# A helical minibinder against salicylate hydroxylase

The binder covers a surface of Burkholderiales salicylate hydroxylase formed by a helical stretch and neighbouring loops, where exposed hydrophobic side chains lie among charged ones.

Target sequence: MSIPTELRFEIDDLYTAYAHTLDEAKYQEWPEYFMDDALYRIVPRENHVRGLPIATMHCESKGMIQDRAYAVEELNMVQPRVLRHFISGLRIESAEGGRIKSGANFLVVQTLFERMTEIVMAGRYVDEIVRKDGRLLFQSRLCVYDSSLIPTSLVAPV

Starting binder, 91 residues: SRTEKAIRMVLDMFRKELAALEYLVKEFRSKLTEEELEIAEERIRQLEELISQAEEMLDNGEDPDDIREVMRRIPNILYDLRELMKRVVGR

Co-folded model of the target and the binder:
Amino acid sequence: MSIPTELRFEIDDLYTAYAHTLDEAKYQEWPEYFMDDALYRIVPRENHVRGLPIATMHCESKGMIQDRAYAVEELNMVQPRVLRHFISGLRIESAEGGRIKSGANFLVVQTLFERMTEIVMAGRYVDEIVRKDGRLLFQSRLCVYDSSLIPTSLVAPV
Amino acid sequence: SRTEKAIRMVLDMFRKELAALEYLVKEFRSKLTEEELEIAEERIRQLEELISQAEEMLDNGEDPDDIREVMRRIPNILYDLRELMKRVVGR
């Protein structure tokens, strides 16, 4: 019935490790958090209501996630910056049939060279996690960010 | 190639961001000063030229390093236009 305490710590560790990997710009390691057939999506909360041309990210496999990581690393099309994830409010909704449904709030800030720290994105993760070879991996990660009228550049993943 | 696929992916993202910024300039036109409008339109024109050039080079199979060089300024121009529109929208 209840979620085992040990499982809760494992999921928290997954969220923490994921965020640290991205904050350290270790984009070659980012795809290793995902199952081979994983879904990774970033969607604005208001996108479908307003029909605005808002950038989204959509990966339908680990291969596509790897392609995105390669683009970020290889093309160097992002202004120099330091990213910082703040994750809170971990909720584990179920852990049945070998699938974990979980989520958390996220806040990502950036500090561009010689500029003040600013908010990049705030939203929540909506996740499905499975265990493979003793390790927790994302089967699906949906990043739902709170919408704004000003587009957010989504070169790097969140 | 993998590099060409990555370039296409990034150019598509630049196009989406440009389209969103063009929409904002139109929607908030009454809040822009004439000077701000001239700046915004100049940045939009620069972005269209650079993105279109890179897309054509990619379609023609040109050297990815040459395509990257054309693309090099796009992120800064997008950033500047976005910052302008943040100020306009926030008035």

Binder helices 1 and 3 run from the target's helical patch, around Tyr70, Leu75 and Met77, to its loop bearing Leu149, Ile150 and Pro151. All structures and binding effects here are computed predictions, not laboratory measurements.

Each step mutates the template, the best design so far. Below, residues belong to the binder unless assigned to the target.

## Helices 1 and 3 along the target loop

Step 1 is R68Q+R82Y. Arg68 forms a salt bridge with target Glu74 and touches target Leu75, while Arg82 rests on target Ile150. The pair is predicted to impair binding. Gln68 meets target Leu75 and Met77, and Tyr82 shifts to target Leu149, Pro151 and Thr152. The lost salt bridge or rearranged loop packing may be responsible.

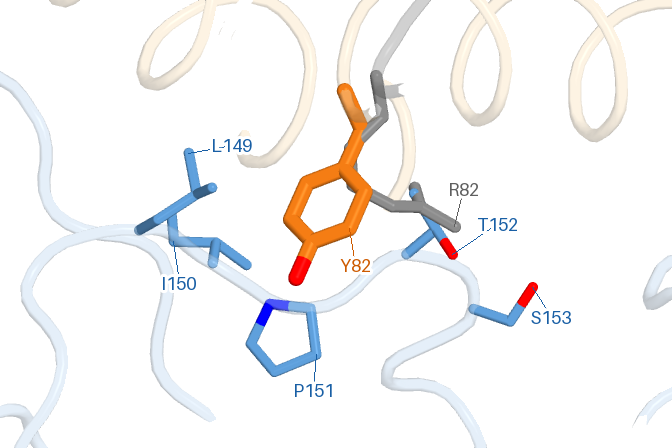
R82Y, with the old side chain gray, the new one orange and target Leu149 to Ser153 blue. In every panel, a dashed line is a polar contact in that particular model; the text goes by what most predictions agree on, which may be fewer bonds.

Step 2, A19I+R82L, changes an alanine grazing target Pro53 and the arginine on target Ile150. This variant is less likely to bind, by the model. Ile19 finds no lasting partner, Leu82 touches target Pro151, and Leu24 and Phe28 lose loop contacts, suggesting a looser fit.

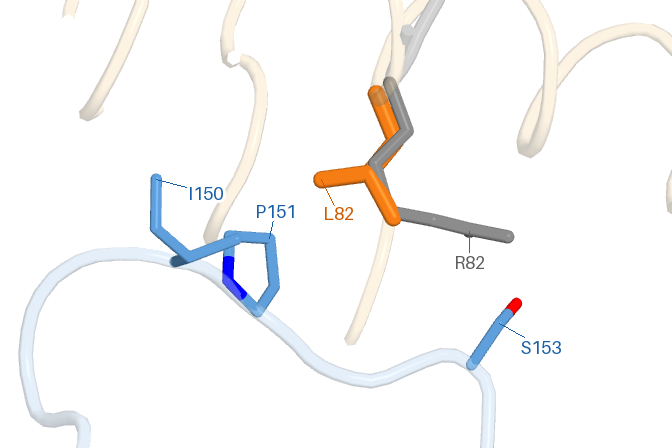
R82L beside target Ile150, Pro151 and Ser153.

Step 3 makes M13N+F28I in helix 1, where Met13 contacts target Arg68 and Val155, and Phe28 contacts target Leu149. The mutations are predicted to diminish binding. Asn13 only skims the surface and Ile28 loses contact, so reduced hydrophobic packing is a plausible cause.

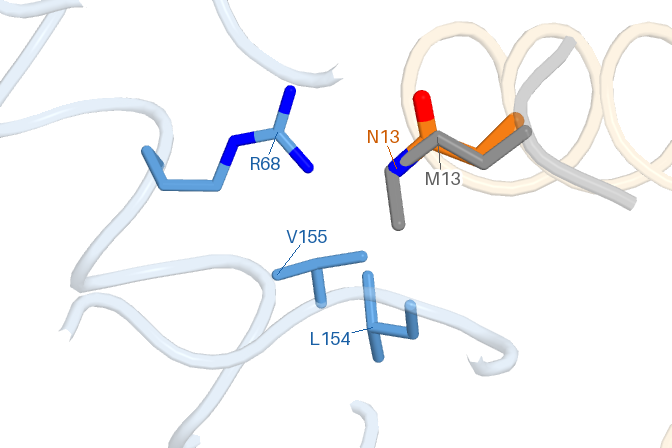
M13N with target Arg68, Leu154 and Val155.

Step 4, K86M, replaces a helix 3 lysine lying against target Ile150. It is predicted to impair binding. Met86 moves to target Leu149, while Ala20 and Leu21 leave target Pro151. The added hydrophobicity apparently does not repay the disturbed packing.

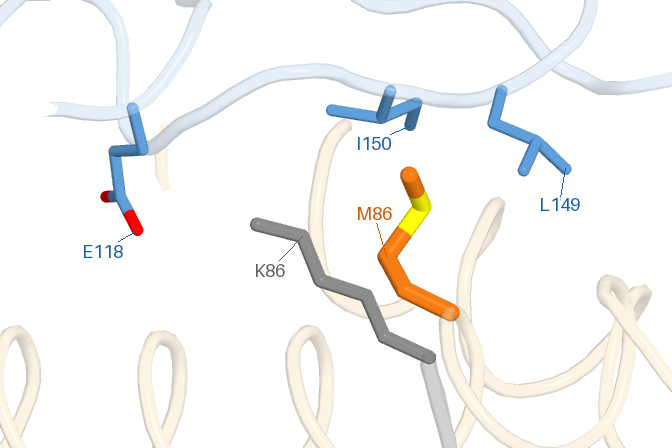
K86M near target Glu118, Leu149 and Ile150.

Step 5 is E17M+F28Y, at positions touching target Pro151 and Leu149, respectively. By the model, binding becomes less likely. Neither new side chain holds a contact, which probably loosens helix 1 on the loop.

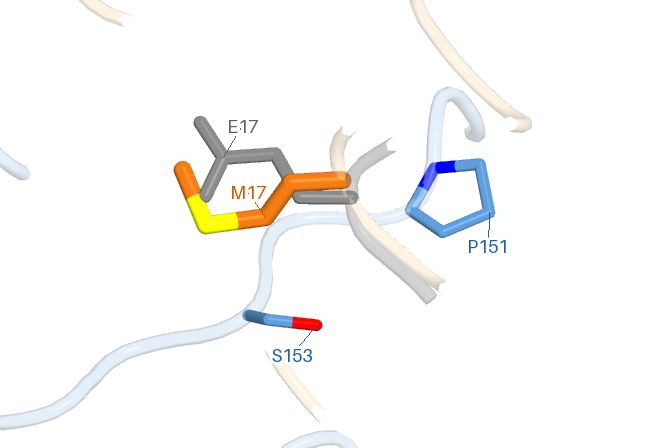
E17M with target Pro151 and Ser153.

## The helical patch and the loop's edges

Step 6, L24K+R68L, replaces the leucine on target Leu149 and Ile150 and the arginine paired with target Glu74. Predicted binding is essentially unchanged, and the template stays. The binder shifts, Lys24 hydrogen-bonds to target Ser148, and Leu68 retains target Leu75. The new bond may offset the missing salt bridge.

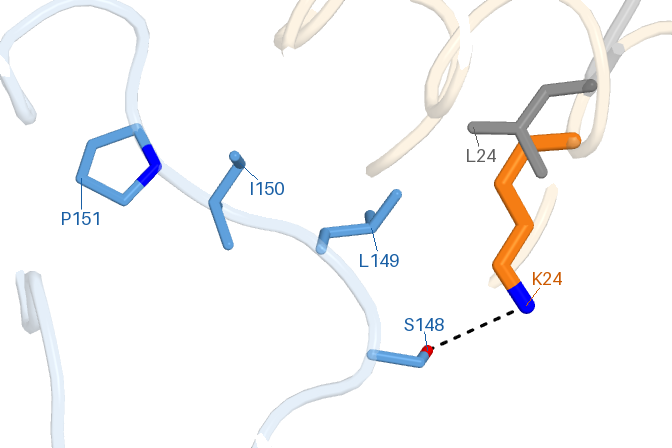
L24K alongside target Ser148 to Pro151.

Step 7, I7V, shortens a helix 1 side chain resting on target Leu75. The mutation is predicted to diminish binding. Val7 keeps that partner, but Met13, Leu21 and Lys86 lose contacts, hinting that the extra carbon helps seat the binder.

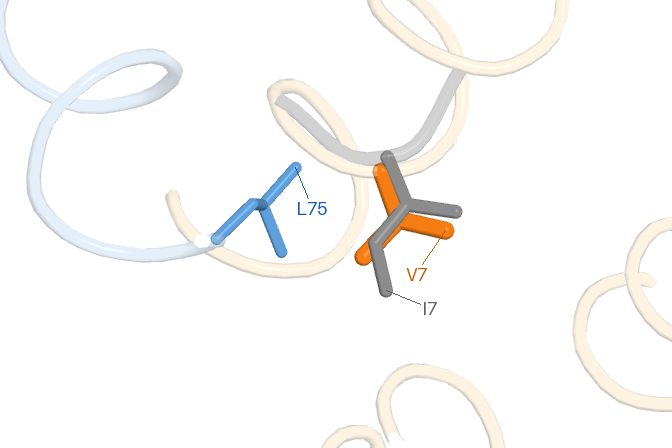
I7V next to target Leu75.

Step 8 is Y79L, in helix 3, where the tyrosine lies against target Gln79, Leu112 and Arg115. The variant is less likely to bind, by the model. Leu79 keeps only target Arg115, probably because it cannot span the surface the ring covers.

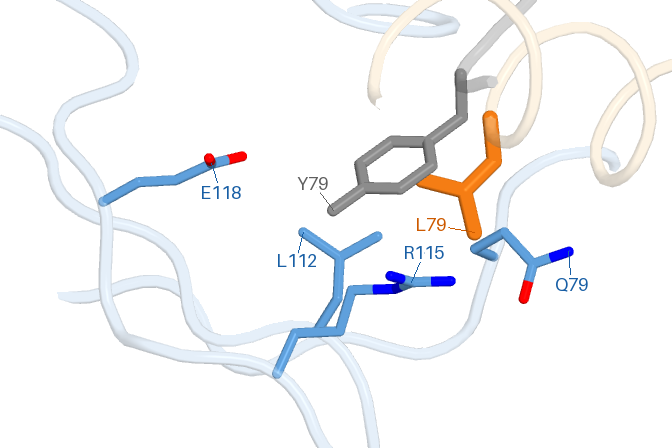
Y79L among target Gln79, Leu112, Arg115 and Glu118.

Step 9, L24V+R68F, revisits the leucine on target Leu149 and Ile150 and the arginine bridging to target Glu74. It is predicted to impair binding. Val24 reaches only target Ile150, and Phe68 meets target Glu74 without complementing its charge. Either loss could matter.

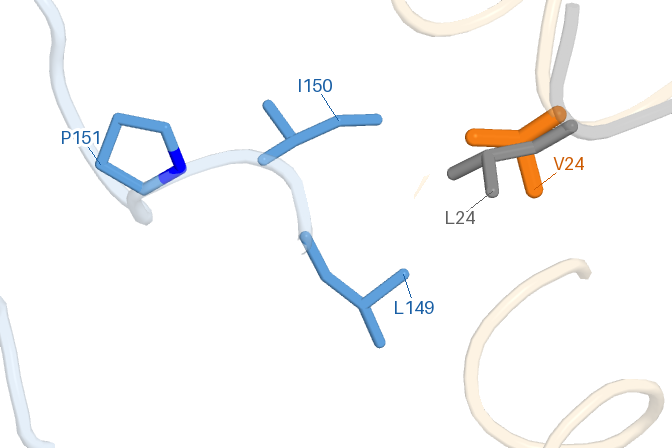
L24V with target Leu149, Ile150 and Pro151.

Step 10, L24Y+M85F, enlarges that same leucine and a methionine brushing target Ile150. The pair is predicted to diminish binding. Tyr24 hydrogen-bonds to the backbone of target Ser148 and Ile150, but the binder shifts and Leu21 and Phe28 lose loop contacts. The rings may be too bulky together.

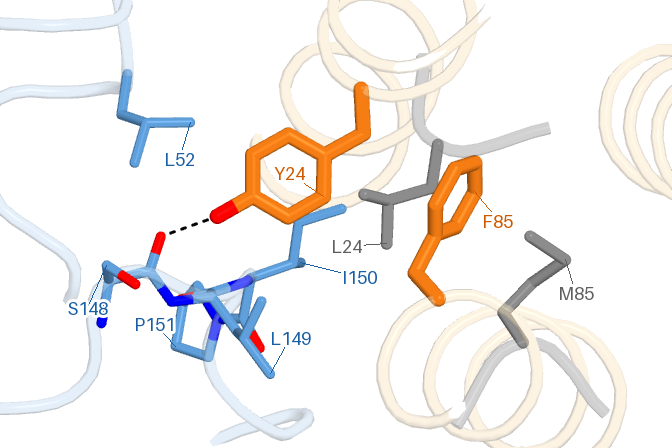
L24Y+M85F near target Leu52 and Ser148 to Pro151.

Step 11, M85K, puts a charge in place of the methionine at the edge of target Ile150. Binding is less likely, by the model. Lys85 hydrogen-bonds to that residue's backbone, while Ala20, Leu21 and Leu24 lose loop contacts. New polar bonds seem a poor trade for this packing.

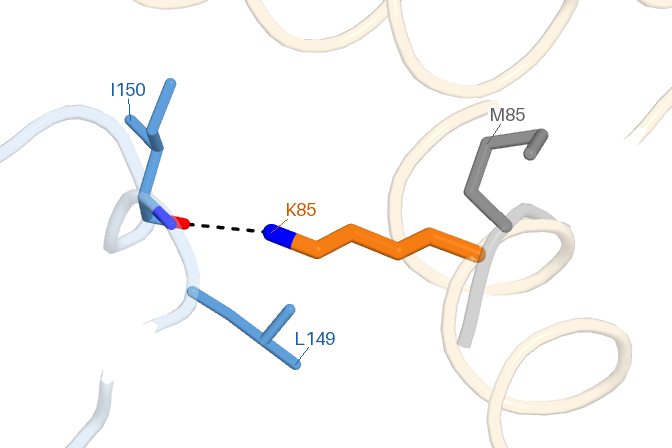
M85K beside target Leu149 and Ile150.

## The binder's N-terminus and the central interface

Step 12 is R2Y+R82Y, replacing arginines on target Tyr70 and Ile150, respectively. Predicted binding stays about level, so the starting design remains the template. Tyr2 keeps its partner and Tyr82 hydrogen-bonds to the backbone of target Ile150. Gains and losses elsewhere may cancel.

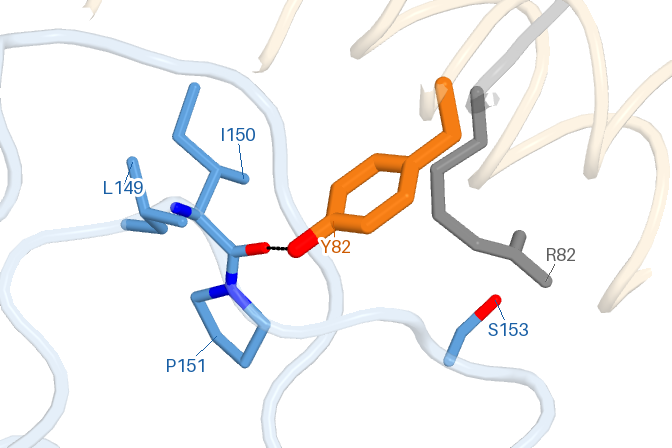
R82Y with target Leu149, Ile150, Pro151 and Ser153.

Step 13, R2H+R43W, changes the arginine on target Tyr70 and a helix 2 arginine with no regular target partner. The pair is predicted to improve binding and enters the template. His2 stays on target Tyr70, Trp43 remains off the interface, and Arg72 gains a hydrogen bond to the backbone of target Met77. The contacts do not reveal which mutation helps.

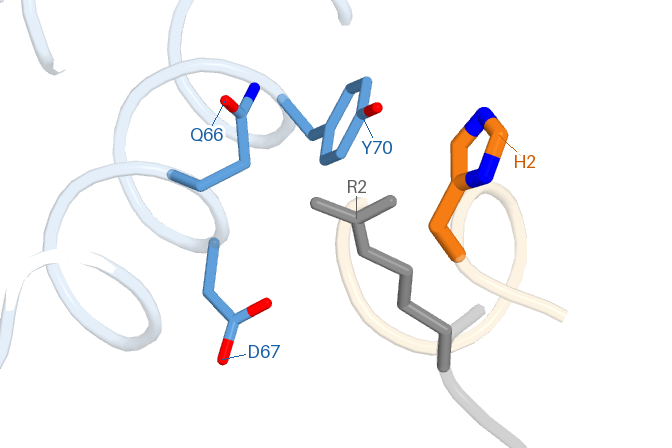
R2H near target Gln66, Asp67 and Tyr70.

Step 14 is E17A+Y79K. In the new template, Glu17 hydrogen-bonds to target Ser153, and Tyr79 lies on target Leu112 and Arg115. The variant is far less likely to bind, by the model, and cannot be placed reliably on the target. Possible causes are the lost hydrogen bond, the lost ring and repulsion between Lys79 and target Arg115.

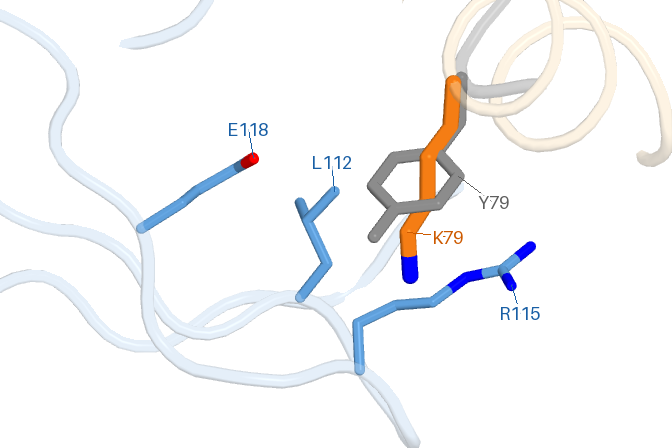
Y79K laid onto the template's pose, with target Leu112, Arg115 and Glu118.

## Side chains facing the target loops

Step 15 makes F28Y alone, at a position now out of regular contact with the target. It is predicted to boost binding and is carried forward. Tyr28 has no firm partner either, but Met13 and Glu17 gain hydrogen bonds to target Ser153 and Thr152, respectively, suggesting an indirect effect. The loss in step 5 may therefore stem from E17M, although the template differs.

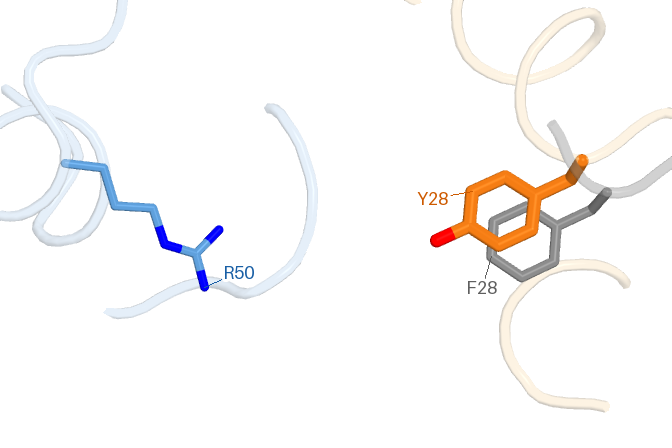
F28Y with target Arg50.

Step 16, M85L, replaces a methionine that now lacks a lasting target contact. Predicted binding hardly moves, and the mutation is dropped. Leu85 only grazes target Ile150, consistent with a conservative swap at the rim.

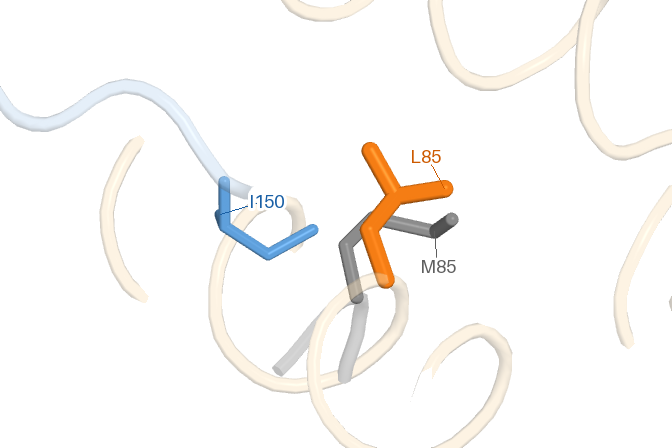
M85L beside target Ile150.

Step 17, L24M, changes a leucine now just brushing target Leu149. The variant is about as likely to bind, by the model, and the template stands. Met24 settles against target Ile150, apparently an even exchange of hydrophobic contact.

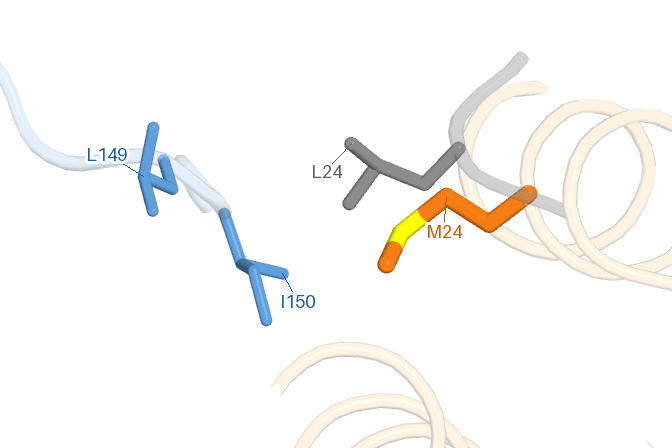
L24M with target Leu149 and Ile150.

Step 18 is E17Y+E69N. Glu17 hydrogen-bonds to target Thr152 and Ser153 and touches target Leu154, while Glu69 in helix 3 has no stable target partner. The pair is predicted to improve binding and is kept. Tyr17 lies against target Ile54, Pro151 and Leu154 and hydrogen-bonds to the proline's backbone, and Arg82 gains a salt bridge to target Glu118. A ring bridging both loops is the likely reason, though Asn69, still off the interface, may contribute.

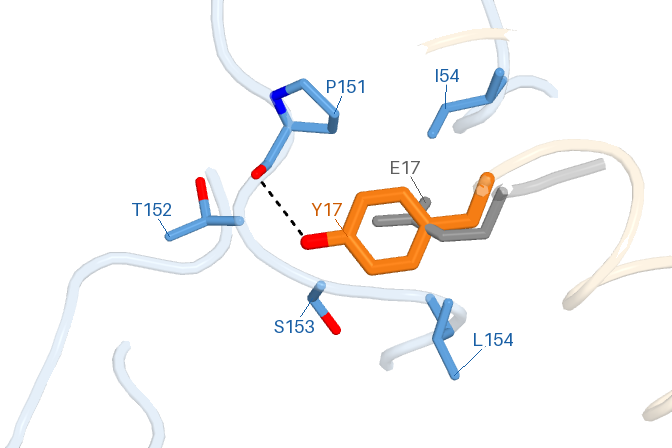
E17Y among target Ile54 and Pro151 to Leu154.

## The whole interface

The best design carries R2H+E17Y+F28Y+R43W+E69N. By the model, it is far more likely to bind than the start, and its interface is predicted with confidence.

Final sequence: SHTEKAIRMVLDMFRKYLAALEYLVKEYRSKLTEEELEIAEEWIRQLEELISQAEEMLDNGEDPDDIRNVMRRIPNILYDLRELMKRVVGR

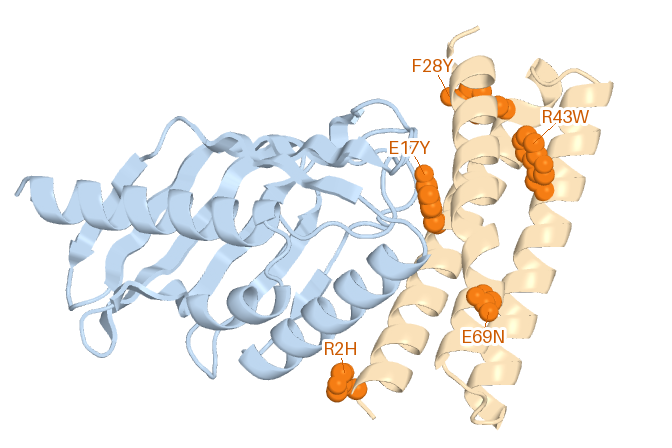
The final complex, with the target pale blue, the binder pale orange and the mutated side chains as orange spheres.

At the target's helical patch, the predictions favor hydrophobic packing from Ile7, Met9, Val10 and Phe14, with His2 on target Tyr70. Positive side chains at binder positions 5 and 68 complement target Asp67 and Glu74.

At the loops, they favor tyrosine at binder position 17, between target Ile54 and Pro151, and at 79, across target Leu112 and Arg115. Tyrosine also suits position 28, which reaches target Leu149 in the final complex. Leucine or methionine fits at 24, and the long, positive Arg82 and Lys86 cover target Ile150 near the acidic target Glu118.

The predictions argue against shortening Ile7, removing the ring at 79, or placing lysine at 85 or methionine at 86. Evidence against asparagine at 13 and bulky rings at 24 and 85 comes only from paired mutations. Extra hydrogen bonds do not reliably improve predicted binding, and are best weighed against the loop packing they displace.